Scientist: How does this 91-residue minibinder sit on its target, holo-[acyl-carrier-protein] synthase?

Target sequence: MSVGIGLDLLDIDRLERALERRPHLAGRLFTDGEQAYAARRARPGQHLAARFCAKEAVTKALALDVFRPLEIEVRGGGSAEVGIMLSGEAARIAAERHLDVRVSLTHTPTTAGAVAIAHEVPAG

Starting design: SNNEIKDKLLDFGKELMGGKGYSVLMTKEEAKEFVEKMKEKAKEFGVEPIEVVDEYSRVLELVSEKAGLRIIILVDDDNRVYLIDDASLSQ

Structure prediction before any mutation:
């Protein structure tokens, strides 16, 4: 059973411009793995925008009141199944609440989006 | 927690956001007031505020290398304010 749901949409151009103007911002929002994945794609900003949406969607699904984008890593993509790796405070809170998360990412030429579902896991 | 100053700054930000989550759509004046209050609070703890403003966004970084914290306040062009805890001081 799902316990929470989160959805986010983002104009890809807006993220691209923000990253262009603030060269260090990408490292504050995205892990090295996420940046490396995006850099191998034809339009890196599109993939980063989708990952930003996923981080927001997960934050909403877990009802977190602080955004910790580096603790919510999007793994996979392309032909590989997309998943979330939680770490730090985000992982602690999810574990305390017995929650796991799943995501789905998508985009159009102009807009990135993601949905996240938080699920109860058996306490034991 | 191991970072009392960071926790206090995040708690202060959450109180200013009225418990409405990690991001809140504000008026332009509310967003400006939020940013100024966060700057004042950070200075009380010896945390350096570094602000960059352009026509599309306003970014305030609250940084202390010694305390091992970086908090980012991002205000987008719709005046949505994000409270971000950035653990990546080492880059």

Colleague: Its fifth strand forms backbone hydrogen bonds with the target's F67, while binder residues L10, K14 and Y22 gather around the same target loop. Elsewhere, acidic binder side chains meet the target's R14, R22, R28 and R68. All structures and changes in binding discussed here are predictions, not measurements.

Scientist: Each step is compared with the best design so far, the incumbent. We begin with I84M, on the binder's fifth strand, where isoleucine touches the target's F67 and P69. What happens?

Colleague: Predicted binding is greatly improved, and this becomes the incumbent. Methionine keeps both contacts and also reaches the target's L29. Its longer, flexible chain probably fills this hydrophobic patch more completely than branched isoleucine can.

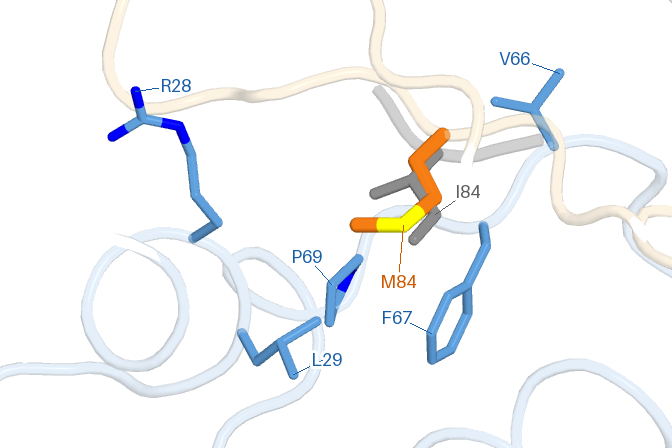
I84M beside target L29, F67 and P69, with the old side chain gray, the new one orange and target residues blue. The close-ups each come from a single predicted structure, whose polar contacts are dashed; the discussion ignores those that don't recur across predictions.

Scientist: The binder's loop residue D77 forms a salt bridge with the target's R14. What does D77E do?

Colleague: It ranks higher and is kept. Glutamate pairs with both R14 and R17 on the target helix, suggesting that one extra methylene lets the same charge serve two arginines.

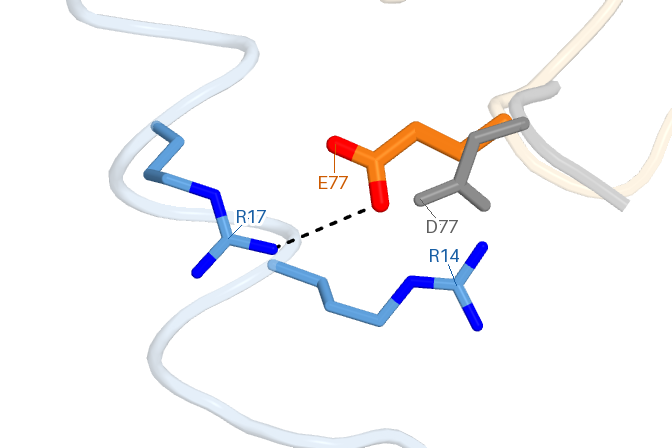
D77E with the target's R14 and R17.

Scientist: On the second strand, the binder's V52 hydrogen bonds through its backbone to target R22. And V52E?

Colleague: This variant is predicted to bind better and takes over as incumbent. A salt bridge to that arginine replaces the backbone bond, so complementary charge is the likely benefit.

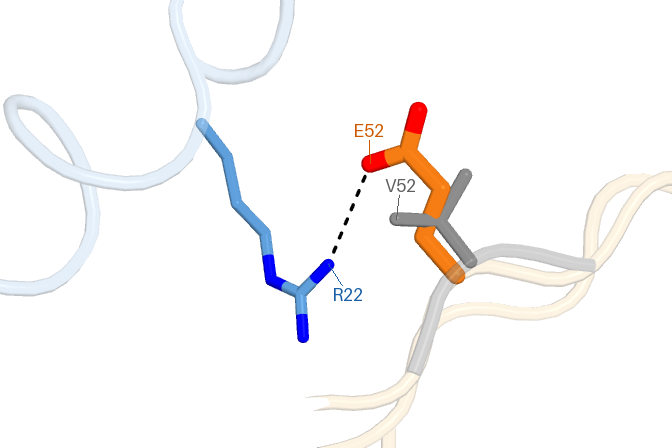
V52E next to target R22.

Scientist: Y82D changes a fifth-strand tyrosine that lies against the target's E56 and hydrogen bonds to it. How does it fare?

Colleague: It ranks far lower, and tyrosine stays. Aspartate touches target F52 but puts a negative charge beside E56. Binder Y22 also loses its hold on E56, and binder L83 its backbone bond to target F67. Repulsion plausibly unsettles the whole neighborhood.

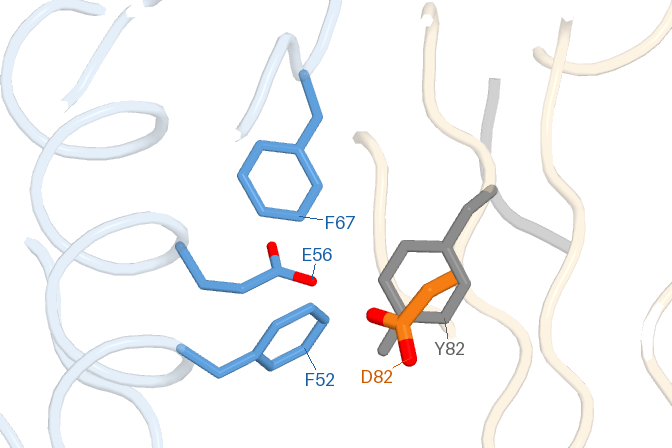
Y82D among target residues F52, E56 and F67.

Scientist: In the binder's first helix, K14 rests against the target's D65. What about K14Y?

Colleague: Predicted binding is sharply reduced. Tyrosine meets target V66 and hydrogen bonds to the backbone of target F67, but binder Y22 loses its contacts with target E56 and D65. New contacts, here and elsewhere, apparently cannot repay that disturbance and the missing positive charge.

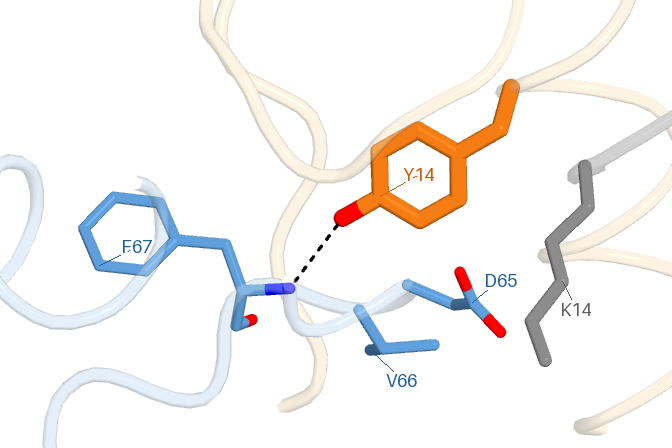
K14Y at the target loop containing D65, V66 and F67.

Scientist: The binder's D85 pairs backbones with target F67 and makes a salt bridge with target R68. Where does D85I rank?

Colleague: Lower than the incumbent. Isoleucine preserves the backbone bond and touches the target's V66 and R68. Losing the salt bridge may contribute, although binder K14 gains one with target D65.

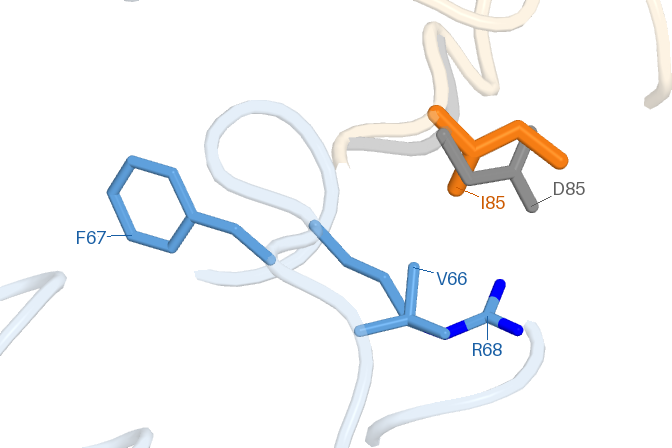
D85I alongside target V66, F67 and R68.

Scientist: M84Y replaces the methionine nestled among the target's L29, F67 and P69. What is the result?

Colleague: The design is predicted to bind far worse, so methionine remains. No reliable bound arrangement emerges, which leaves no contacts to interpret. Perhaps a rigid ring with a polar tip cannot fit where a flexible chain does.

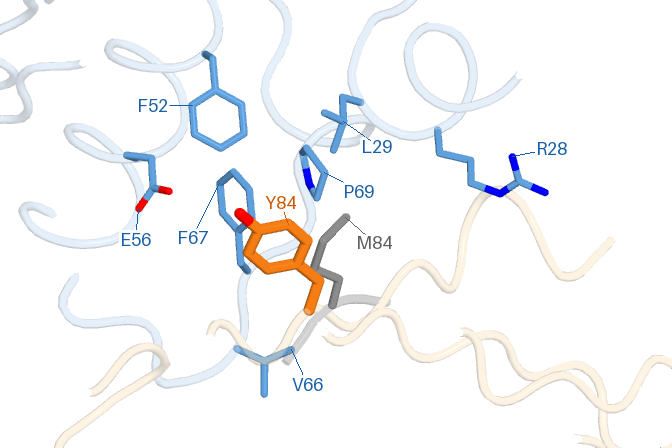
M84Y with target residues including L29, F52, F67 and P69.

Scientist: On the third strand, binder R58 only grazes target R22. Does R58M matter?

Colleague: Predicted binding is essentially unchanged, and the incumbent stands. Methionine makes equally marginal contact, which suggests that this side chain contributes little to the interface.

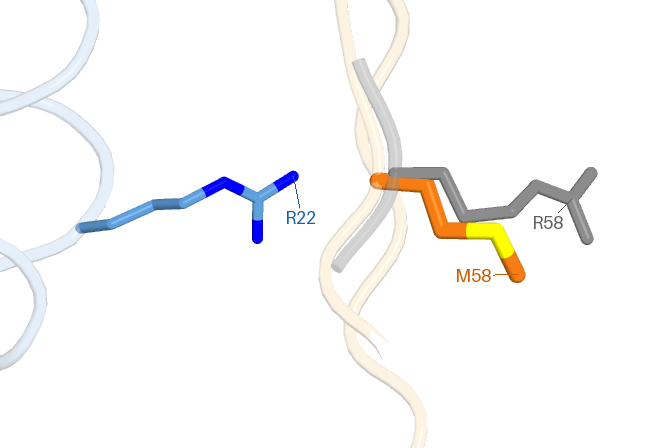
R58M and the target's R22.

Scientist: The binder's D54, on the second strand, now has salt bridges to target R21 and R22. What follows from D54Y?

Colleague: Predicted binding is reduced. The ring lies against both arginines but cannot balance their charge, and binder Y56 loses contact with R21. Binder E55 picks up a bridge to that arginine, seemingly without making up the difference.

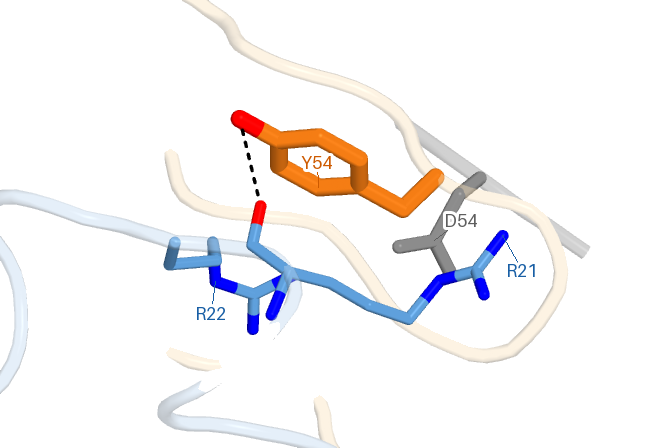
D54Y beside target R21 and R22.

Scientist: And D54A, replacing the same bridging aspartate with something small?

Colleague: That also ranks lower, so aspartate is retained. Alanine hardly reaches either arginine. With both a large and a small neutral residue falling short, the negative charge looks like the useful feature.

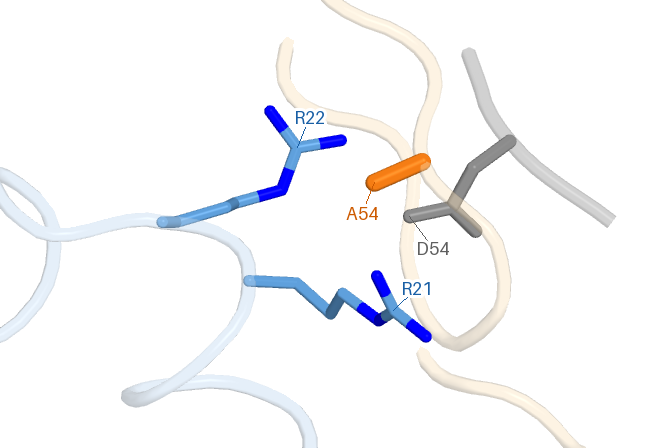
D54A with the target arginines R21 and R22.

Scientist: In the loop after the fifth strand, binder A87 touches target E71. How does A87P compare?

Colleague: Predicted binding is improved, and the substitution is carried forward. Proline sits against target L70 instead. That hydrophobic contact, perhaps helped by a stiffer backbone, appears to outweigh binder D85 now lying near the like-charged E71.

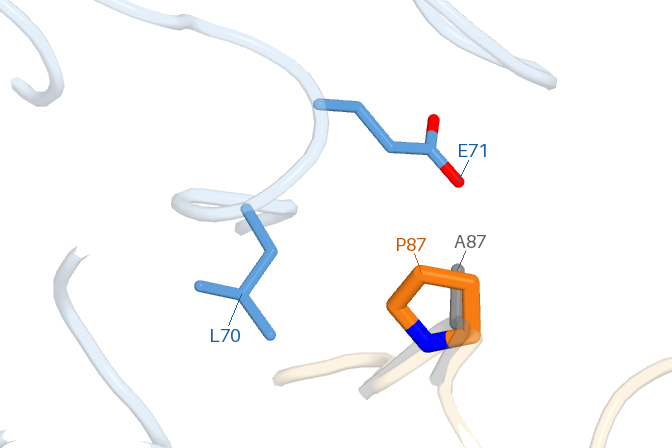
A87P near target L70 and E71.

Scientist: P87D exchanges that proline, in contact with target L70, for an acid. What then?

Colleague: It is predicted to bind worse, and proline stays. Aspartate gives up the leucine contact and approaches target E71, probably trading favorable packing for repulsion.

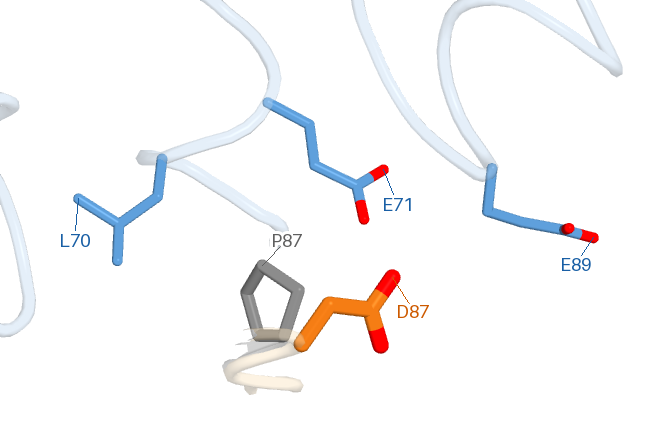
P87D with target L70, E71 and E89.

Scientist: Binder D85 still bonds to the target's F67 backbone and R68 side chain, with target E71 nearby. What does D85Y give?

Colleague: It ranks about level, leaving aspartate in place. Tyrosine keeps the backbone bond and leans on R68, losing both the salt bridge and the nearby repulsion. The bridge therefore seems dispensable. Isoleucine's earlier loss might reflect its branched shape, or a background with no such repulsion to relieve.

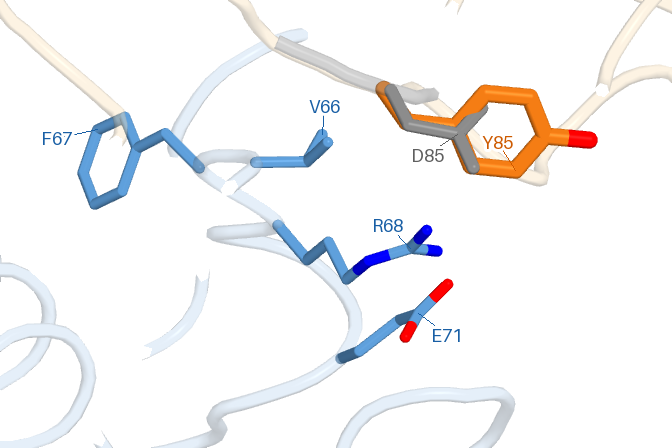
D85Y amid target V66, F67, R68 and E71.

Scientist: K14E reverses the charge of the helix lysine touching target D65. How does this step turn out?

Colleague: It ranks far below the incumbent. Glutamate scarcely contacts the target's D65 and V66, and binder Y22 loses both. Repulsion from D65 is plausible, and since both substitutions here disturb Y22, lysine may also help seat that tyrosine.

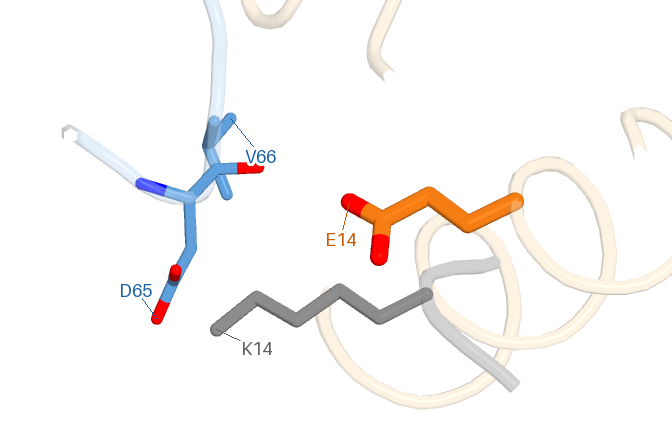
K14E opposite target D65 and V66.

Scientist: Binder Y22 itself, in a loop, contacts the target's E56, T59, K60, D65, V66 and F67, with a hydrogen bond to E56. What about Y22Q?

Colleague: Predicted binding is greatly reduced. Of those partners, glutamine retains only K60, and binder Y82 also loses its hydrogen bond to E56. The broad aromatic ring probably ties the target's helix and loop to the binder in a way a slender amide cannot.

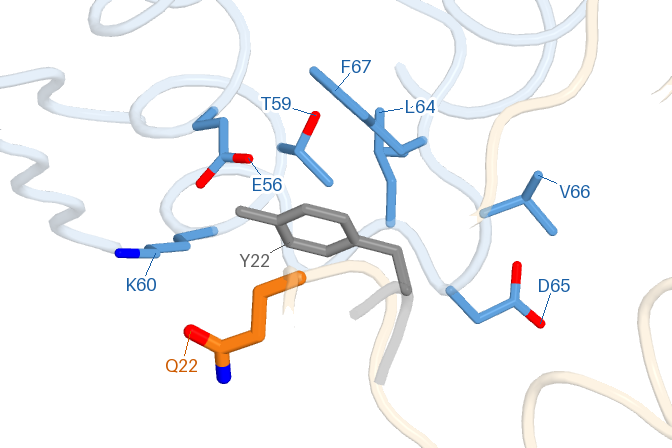
Y22Q with target residues including E56, T59, K60, D65, V66 and F67.

Scientist: The binder's third-strand S57 hydrogen bonds to target R22 through both backbone and side chain. And S57Q?

Colleague: That variant is predicted to bind much worse. Glutamine keeps both bonds and adds packing against target A18 and R22, while binder D54 loses its bridge to target R21 and binder Y82 its contact with target F52. Crowding is possible, but the contacts do not clearly explain so large a drop.

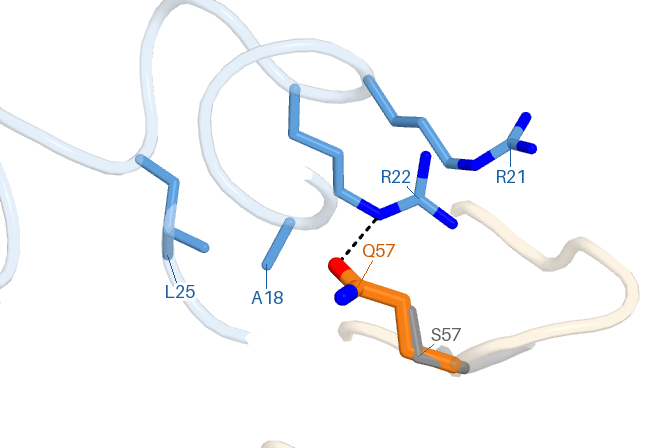
S57Q near target A18, R21, R22 and L25.

Scientist: On the fourth strand, binder R70 lies against target R28 despite their like charges. What does R70F do?

Colleague: It ranks lower. Phenylalanine maintains contact and removes the like-charge pairing, but binder D86 loses its salt bridge to R28. The binder's arginine may help organize the surrounding charges, so judging the pair in isolation would mislead.

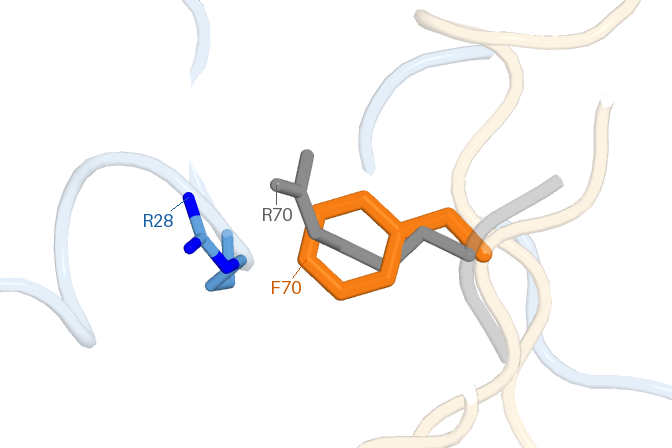
R70F against the target's R28.

Scientist: R70G removes that side chain from beside target R28 altogether. With what effect?

Colleague: Predicted binding is strongly reduced, and arginine remains. Glycine makes no consistent target contact and may also loosen the strand. Its larger penalty compared with phenylalanine suggests that bulk matters here.

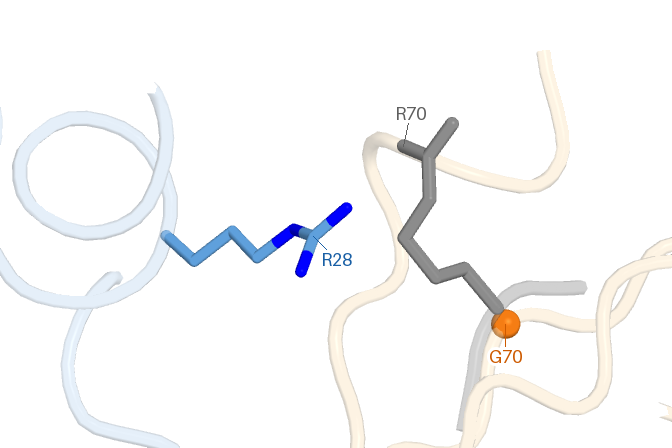
R70G shown with target R28.

Scientist: Binder Y82 currently touches the target's F52, E56 and F67 and hydrogen bonds to E56. How does Y82R rank?

Colleague: About the same, so the incumbent is kept. Arginine touches the same residues and forms a salt bridge with E56. Like tyrosine, and unlike aspartate, it offers reach and a hydrogen bond donor, which is probably what this position needs.

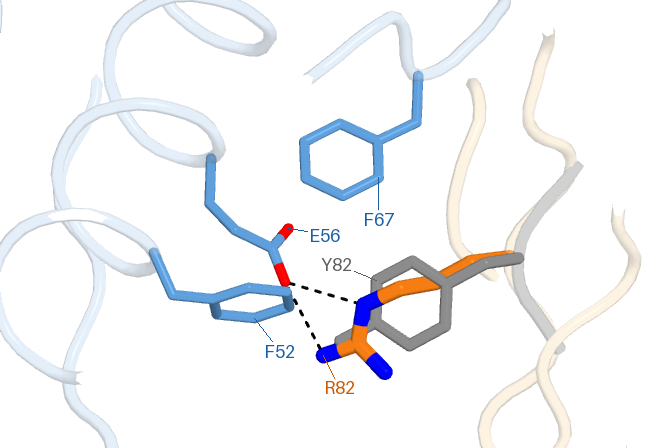
Y82R facing target F52, E56 and F67.

Scientist: Which design ranks best overall?

Colleague: The one combining V52E, D77E, I84M and A87P. It is predicted to bind far better than the start, with a confidently modelled interface.

Its sequence: SNNEIKDKLLDFGKELMGGKGYSVLMTKEEAKEFVEKMKEKAKEFGVEPIEEVDEYSRVLELVSEKAGLRIIILVDEDNRVYLMDDPSLSQ

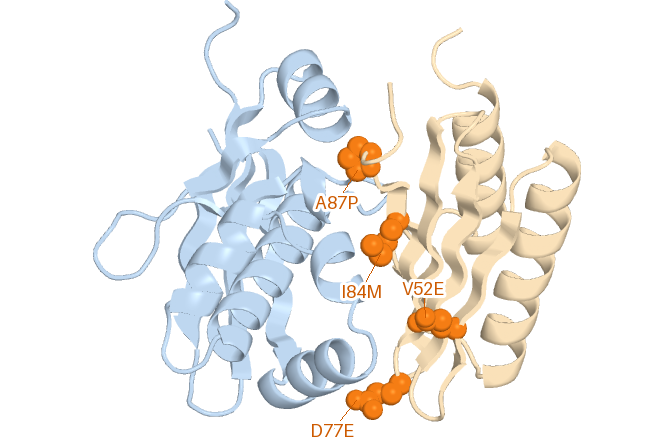
The whole final complex, with the target pale blue, the binder pale orange and side chains that differ from the start as orange spheres.

Scientist: What does this target want from a binder, then?

Colleague: The predictions favor a strand that pairs with the target's F67 backbone through binder positions 83 and 85. Around it, they favor flexible, hydrophobic methionine at 84, proline at 87 against target L70, tyrosine at 22 for broad contact, and lysine at 14 beside target D65. Binder position 82 suits a long hydrogen bond donor facing target E56, either tyrosine or arginine.

Toward the target's R14, R17, R21 and R22, they favor acids with sufficient reach: glutamate at binder positions 52 and 77, and aspartate at 54. Small serine is preferred at 57 and arginine at 70, while 58 tolerates methionine and 85 tolerates tyrosine.

On the binder, the predictions argue against acids at 14, 82 and 87, which face acidic target residues, and against neutralizing 54 or shrinking 22 or 70. They also disfavor tyrosine at 14 or 84, glutamine at 57 and isoleucine at 85. An added contact is best judged together with the neighboring contacts it displaces.